Nanobody design against Culicoides CSON003531

The target is the CSON003531 protein from Culicoides.

Target sequence: MEIRYQFIYLLALYFLNYLQHVHSGVSMDQLRQTGTLLRQSCQPKFKLTDEQADAIRDGAMPDYKEGKCYLNCLLEMLGVLKKGKILADKAIKTAETMLPPEMKDEFIAGINICKDIPLGKDACENALIIAKCAIDNIPQFFLP

Starting nanobody, numbered sequentially rather than by an antibody scheme: EVQLVESGGGLVQAGGSLRLSCVASGIDSFGALMAWYRQPPGNERDWVATIILSNGAYADSVKGRFTVSRDNAKNTLYLQMNSLEPEDTATYYCWDADSDIWGQGTLVTVSS

In silico complex, binder last:
């Protein structure tokens, strides 16, 4: 057990560092930069200040219209919302493609919880409702 | 019915340039989010670039050398690859997030 532990541990550290770099370069790097693109596309459209967008990124859900519509813009660009409705199958496929393996299962479980949440007619209000549901049900959920 | 077809791959010397195209058929338009991935020989598929509407982001290994763009009138996604190096050798794939469709790939070989 001792020799197996040392050898496997050293190989795992070396291989995990290599795989972690590859996974980070593929999944986490892609995720981080995609979030930057989403923010760049949506923040100016609703004239949010950096402080407002930072607050939303940090989990302070907006009580004002422009922030809610910013949330809708983010979710629509990902293909997970359209006209105020959740596209759960597309959301799951996007998560499978873009998220690191360690995040996929929790996001998919949360999407399945949130896909049937009651929604109204206002797309921006619906986006807020969905974002709150995601925060409550996806432990590693984050906004850009 | 819905297909993405990559083209523009081939053999190029290090330092050279290629432009890849990804043409959609069977859909009216691409979604807002599209991406390029590449699979080096014997390796896993790696992310290369993402475009959302007209804004592109890039893996660190290609930033400054590659440019992603789209022409919605032609239903085409592009990847301009400059200053190519042997480590860029891979099969390049396009992906449309909205349809969850991948192309069959185009091989890029960069010789030293």

All structures and binding outcomes here are computational predictions, and none comes from an assay.

The first mutant combines T50I and Y58D in CDR2, and its predicted binding is far worse than that of the starting sequence. Originally, T50 rests against target L37 and the backbone of Y58 hydrogen bonds to target Q33. The mutant cannot be placed reliably on the target, so there are no new contacts to compare, and neither change can be blamed alone. The starting sequence remains the parent sequence.

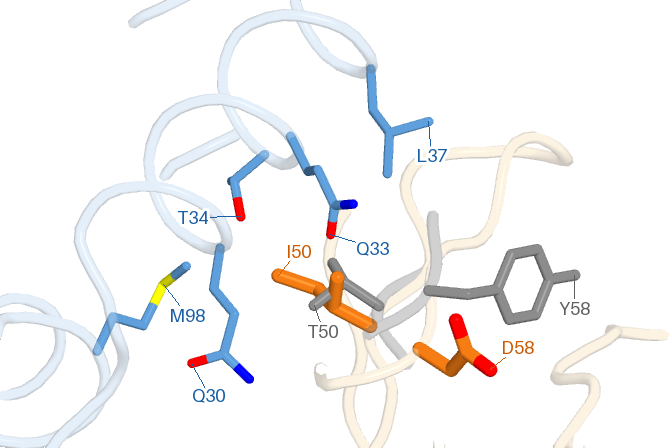
T50I and Y58D near target Q30, Q33, T34, L37 and M98, with old side chains in gray, new ones in orange and target residues in blue. Each close-up shows one of several predicted models, with close polar atoms joined by dashes; the text follows the consensus of the predictions, so the two can differ.

With D100Q in CDR3, the binder is predicted to bind better. D100 only lies against target K93. Q100 keeps that contact, adds one with target K90, and hydrogen bonds to the K90 backbone and to target T94. Binder W95 also gains contact with T94. The longer amide can donate hydrogen bonds as well as accept them, which probably suits this helix better than a short carboxylate despite the nearby lysines. D100Q joins the parent sequence.

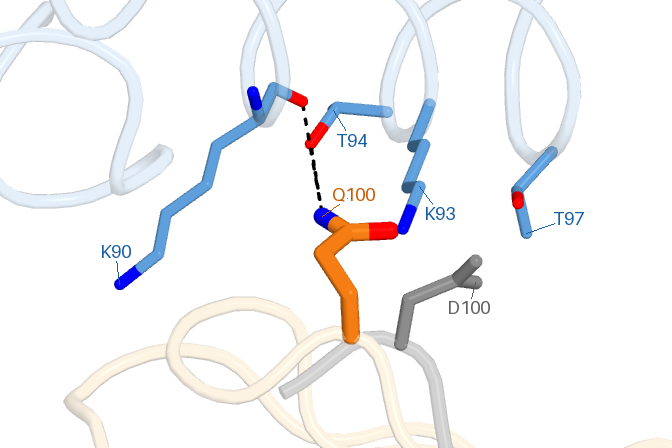
D100Q with target K90, K93, T94 and T97.

For N55Y in CDR2, the predicted effect on binding is neutral. N55 only grazes target L37 and S41, whereas the larger tyrosine lies against target Q40 and S41. The added contact with these polar residues brings no evident benefit, and the change is not kept.

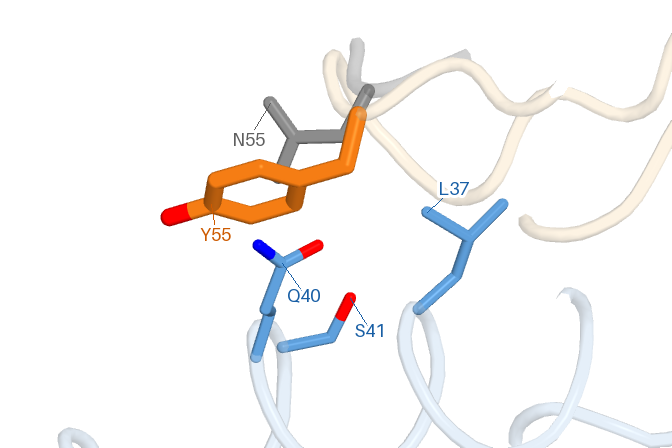
N55Y with target L37, Q40 and S41.

The L33F mutant, changed in CDR1, is expected to bind about as well as the parent sequence. L33 contacts target M98, and the phenyl ring extends this to target T34 and L78. Elsewhere, binder Q100 loses its hydrogen bond to the target K90 backbone. The gain and the loss may offset each other, and the parent sequence stays as it is.

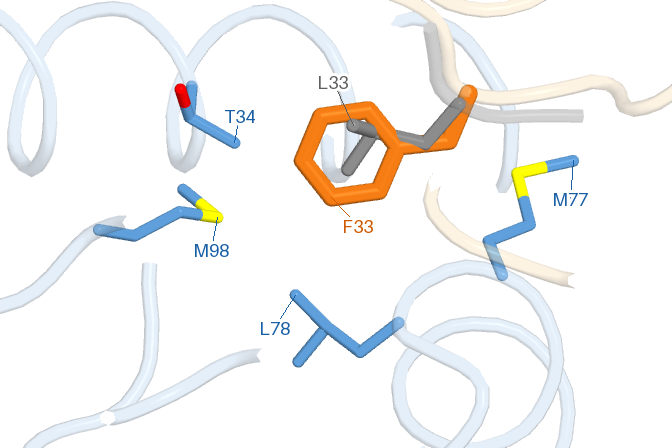
L33F with target T34, M77, L78 and M98.

Predicted binding for L53D in CDR2 is better than that of the parent sequence. The leucine makes a nonpolar contact with target M77, which the aspartate trades for a hydrogen bond to target S41. This suggests that the position lies at the edge of the hydrophobic patch, where a short polar side chain can find a more useful partner. L53D is carried forward.

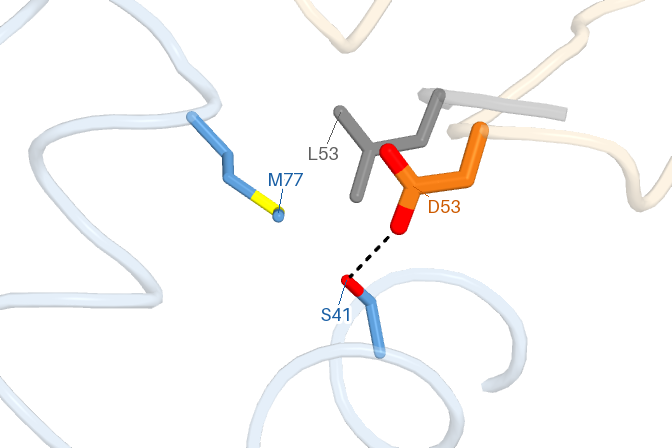
L53D with target S41 and M77.

When N55Y in CDR2 is paired with A97V in CDR3, the binder ends up with better predicted binding. Y55 again settles against target Q40 and S41, replacing the asparagine's faint contacts with target L37 and Q40. A97 hardly reaches target M77, L78 and G79, while the branched valine sits against L78. Since N55Y alone is neutral in an earlier parent sequence, the new hydrophobic contact is a plausible source of the gain, but this mutant does not separate the two. Both changes are kept.

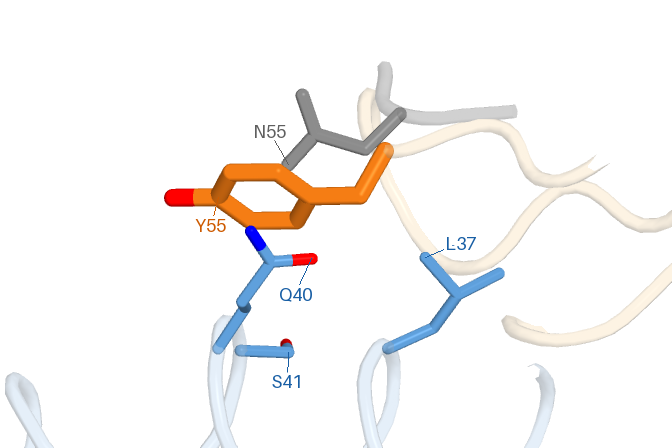
N55Y with target L37, Q40 and S41.

For Y55W with G56R, both in CDR2, the computed verdict is strongly unfavorable. W55 retains the tyrosine's contacts with target Q40 and S41 and adds target L37, while R56, like the glycine, only brushes L37. These contacts do not explain the drop. Two bulky neighbors might strain the loop, but either change could be responsible, and both are discarded.

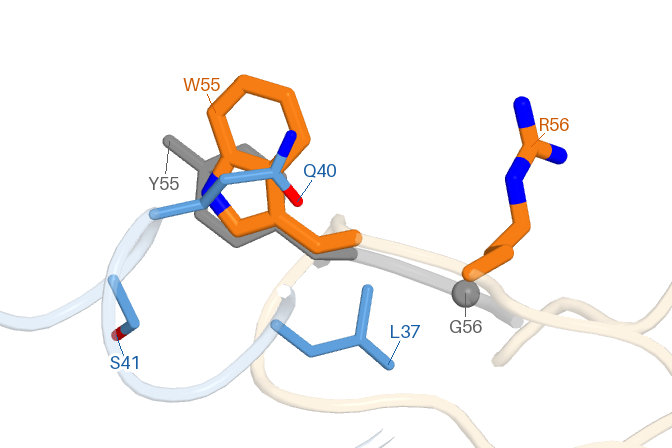
Y55W and G56R with target L37, Q40 and S41.

The I52L mutant, also in CDR2, is expected to bind less tightly than the parent sequence. I52 sits against target L37 and L38, and leucine touches both while also reaching target M77. The two side chains have the same size and similar hydrophobicity, so the difference may lie in shape, with isoleucine's branch near the backbone fitting this spot better. Touching more of the target does not guarantee an improvement, and I52 stays.

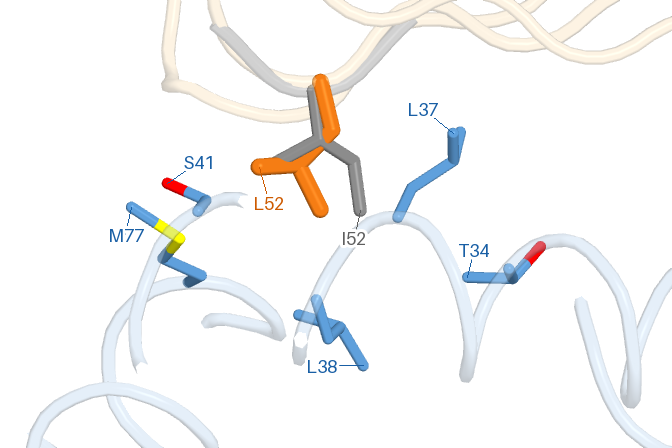
I52L with target T34, L37, L38, S41 and M77.

Modelled binding for G56T in CDR2 is about equal to that of the parent sequence. Glycine and threonine both make only glancing contact with target L37. The loop apparently accepts a small side chain here without gaining anything from it, and G56 is retained.

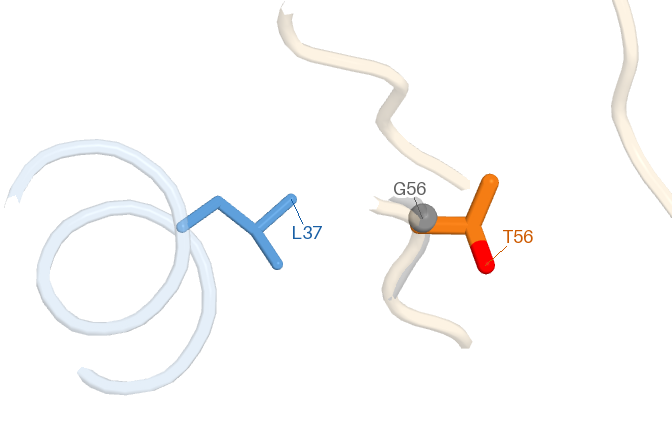
G56T with target L37.

With Y55R, the binder is predicted to bind about as well as before. Tyrosine contacts target Q40 and S41, and arginine keeps only the contact with Q40. Exchanging an aromatic ring for a flexible, positively charged side chain makes little difference, which suggests that this CDR2 position contributes little. The parent sequence keeps Y55.

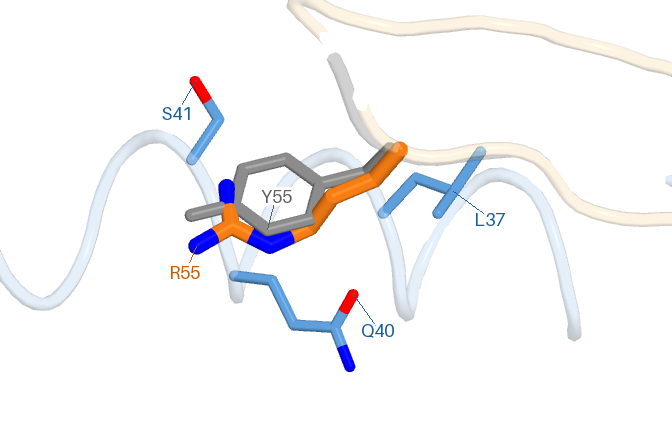
Y55R with target L37, Q40 and S41.

For A57P in CDR2, the prediction is strongly unfavorable. A57 fits against target Q33 and L37, whereas proline contacts target Q30 and Q33. The effects spread across the interface: binder Y37 loses its hydrogen bond to target Q30, binder T50 leaves target L37, and binder Y55 leaves target Q40. New contacts from binder W47 to target V26 and from binder I52 to target T34 do not make up for this. Proline restricts the backbone and lacks an amide hydrogen, so it probably distorts the strand and shifts how the binder sits. The change is dropped.

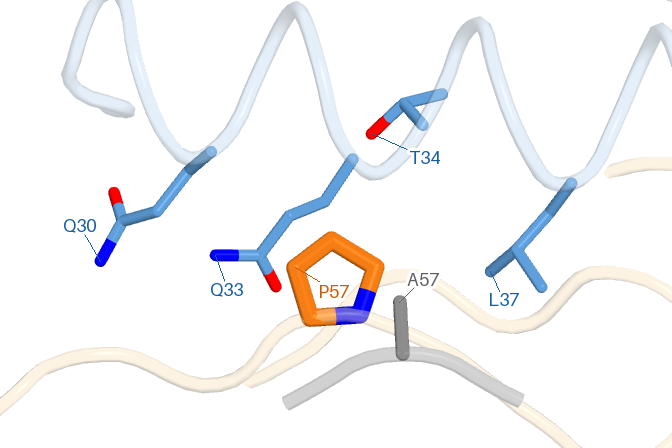
A57P with target Q30, Q33, T34 and L37.

The mutant carrying Y55N and G56T is expected to bind much as the parent sequence does. N55 holds the contact with target Q40 but gives up the tyrosine's contact with target S41, and T56 skims target L37 as glycine does. Neither change is kept. Because G56T alone is also neutral, the tyrosine appears dispensable, which supports the inference that A97V supplies the earlier joint gain.

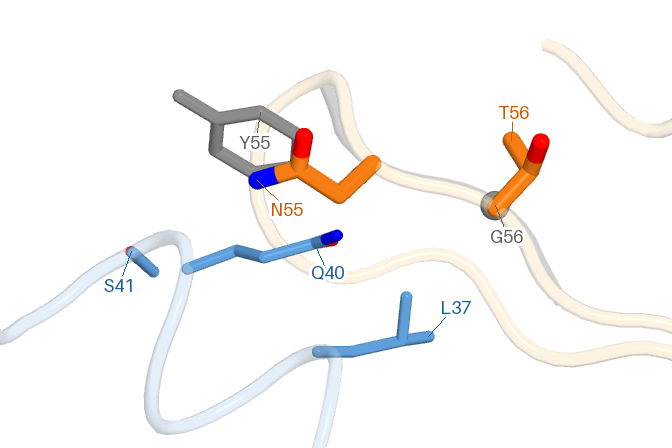
Y55N and G56T with target L37, Q40 and S41.

Predicted binding for A32I in CDR1 together with Y55D in CDR2 is far worse than that of the parent sequence. I32 contacts target M77, just as the alanine does. D55 gives up the tyrosine's fit against target Q40 and S41 and only grazes target L37 and Q40, while binder T50 loses contact with L37. A second carboxylate close to binder D53 may be unfavorable, or the isoleucine may crowd its site. The changes are not tested separately, and neither is kept.

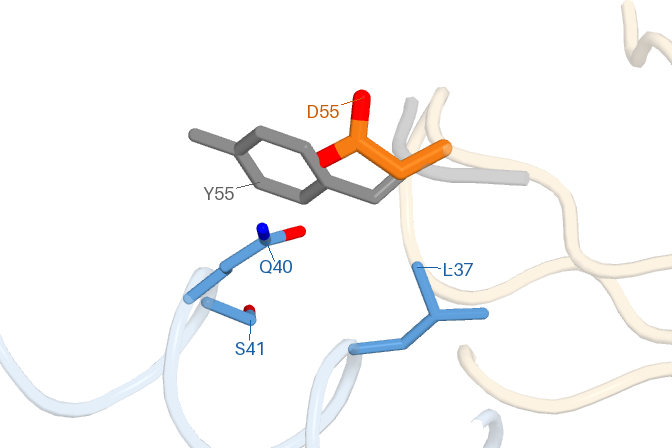
Y55D with target L37, Q40 and S41.

When L33F is made again, in a parent sequence that has since acquired L53D, N55Y and A97V, the binder is predicted to bind better. The CDR1 ring keeps the leucine's contact with target M98 and adds target T34. Binder Y37 loses a contact with target T97, and binder Q100 again loses its hydrogen bond to the target K90 backbone. This time F33 does not lie against target L78, which binder V97 now contacts. The ring may sit more comfortably as a result, though the contacts do not clearly explain why the outcome differs. L33F is carried forward.

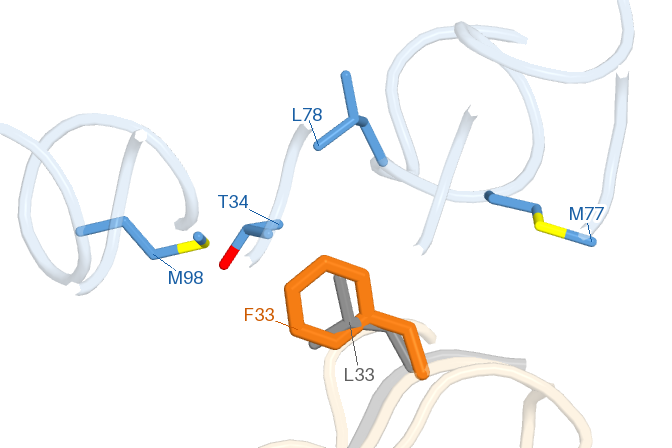
L33F with target T34, M77, L78 and M98.

For D98Y in CDR3, the predicted effect is unfavorable. Both residues make a backbone hydrogen bond to target K90. Tyrosine also lies against and hydrogen bonds to target K82, and binder F33 gains contact with target L38, so the contacts alone do not account for the decline. One possibility is that a negative charge is useful near these lysines, since D98 forms a salt bridge with K90 in the starting model. D98 stays.

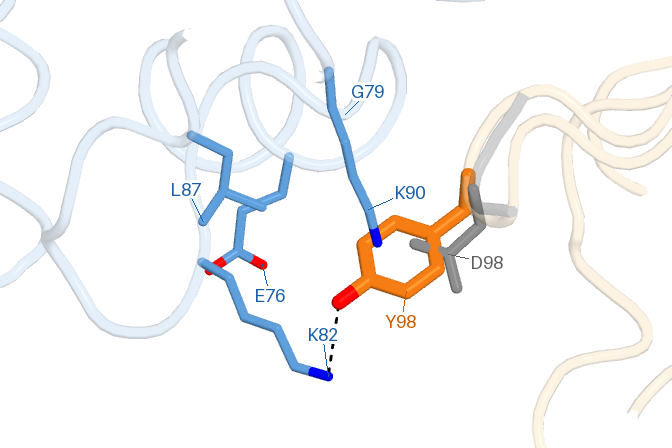
D98Y with target E76, G79, K82, L87 and K90.

The best design overall carries L33F, L53D, N55Y, A97V and D100Q. It is predicted to bind far better than the starting nanobody, and its interface is modelled with confidence.

Final sequence: EVQLVESGGGLVQAGGSLRLSCVASGIDSFGAFMAWYRQPPGNERDWVATIIDSYGAYADSVKGRFTVSRDNAKNTLYLQMNSLEPEDTATYYCWDVDSQIWGQGTLVTVSS

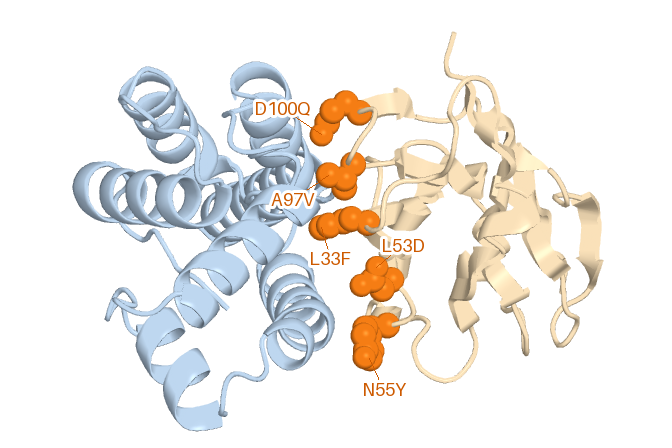
The final complex, with the target in pale blue, the binder in pale orange and the side chains that differ from the start as orange spheres.

The predictions favor a binder that meets this target's helices with closely fitted nonpolar side chains. Binder T50, I52 and A57 gather around target L37, with isoleucine preferred to leucine at position 52. Binder F33 covers target T34 and M98, although it helps only after the changes at positions 53, 55 and 97. Binder V97 reaches target L78, W95 lies against target T97 and M98, and W102 also meets T97. From the binder framework, Y37 and W47 engage target Q30, while the backbone of binder Y58 hydrogen bonds to target Q33.

Around these contacts, the predictions favor polar side chains with specific partners. Binder D53 hydrogen bonds to target S41 and, in the final model, forms a salt bridge with target K45. Binder Q100 hydrogen bonds to target T94, and aspartate is preferred to tyrosine at binder position 98, beside target K90. Binder position 55 accepts tyrosine, asparagine or arginine, and position 56 accepts glycine or threonine. The models argue against proline at position 57 and against the pairs T50I with Y58D, Y55W with G56R, and A32I with Y55D, without showing which member of each pair does the harm.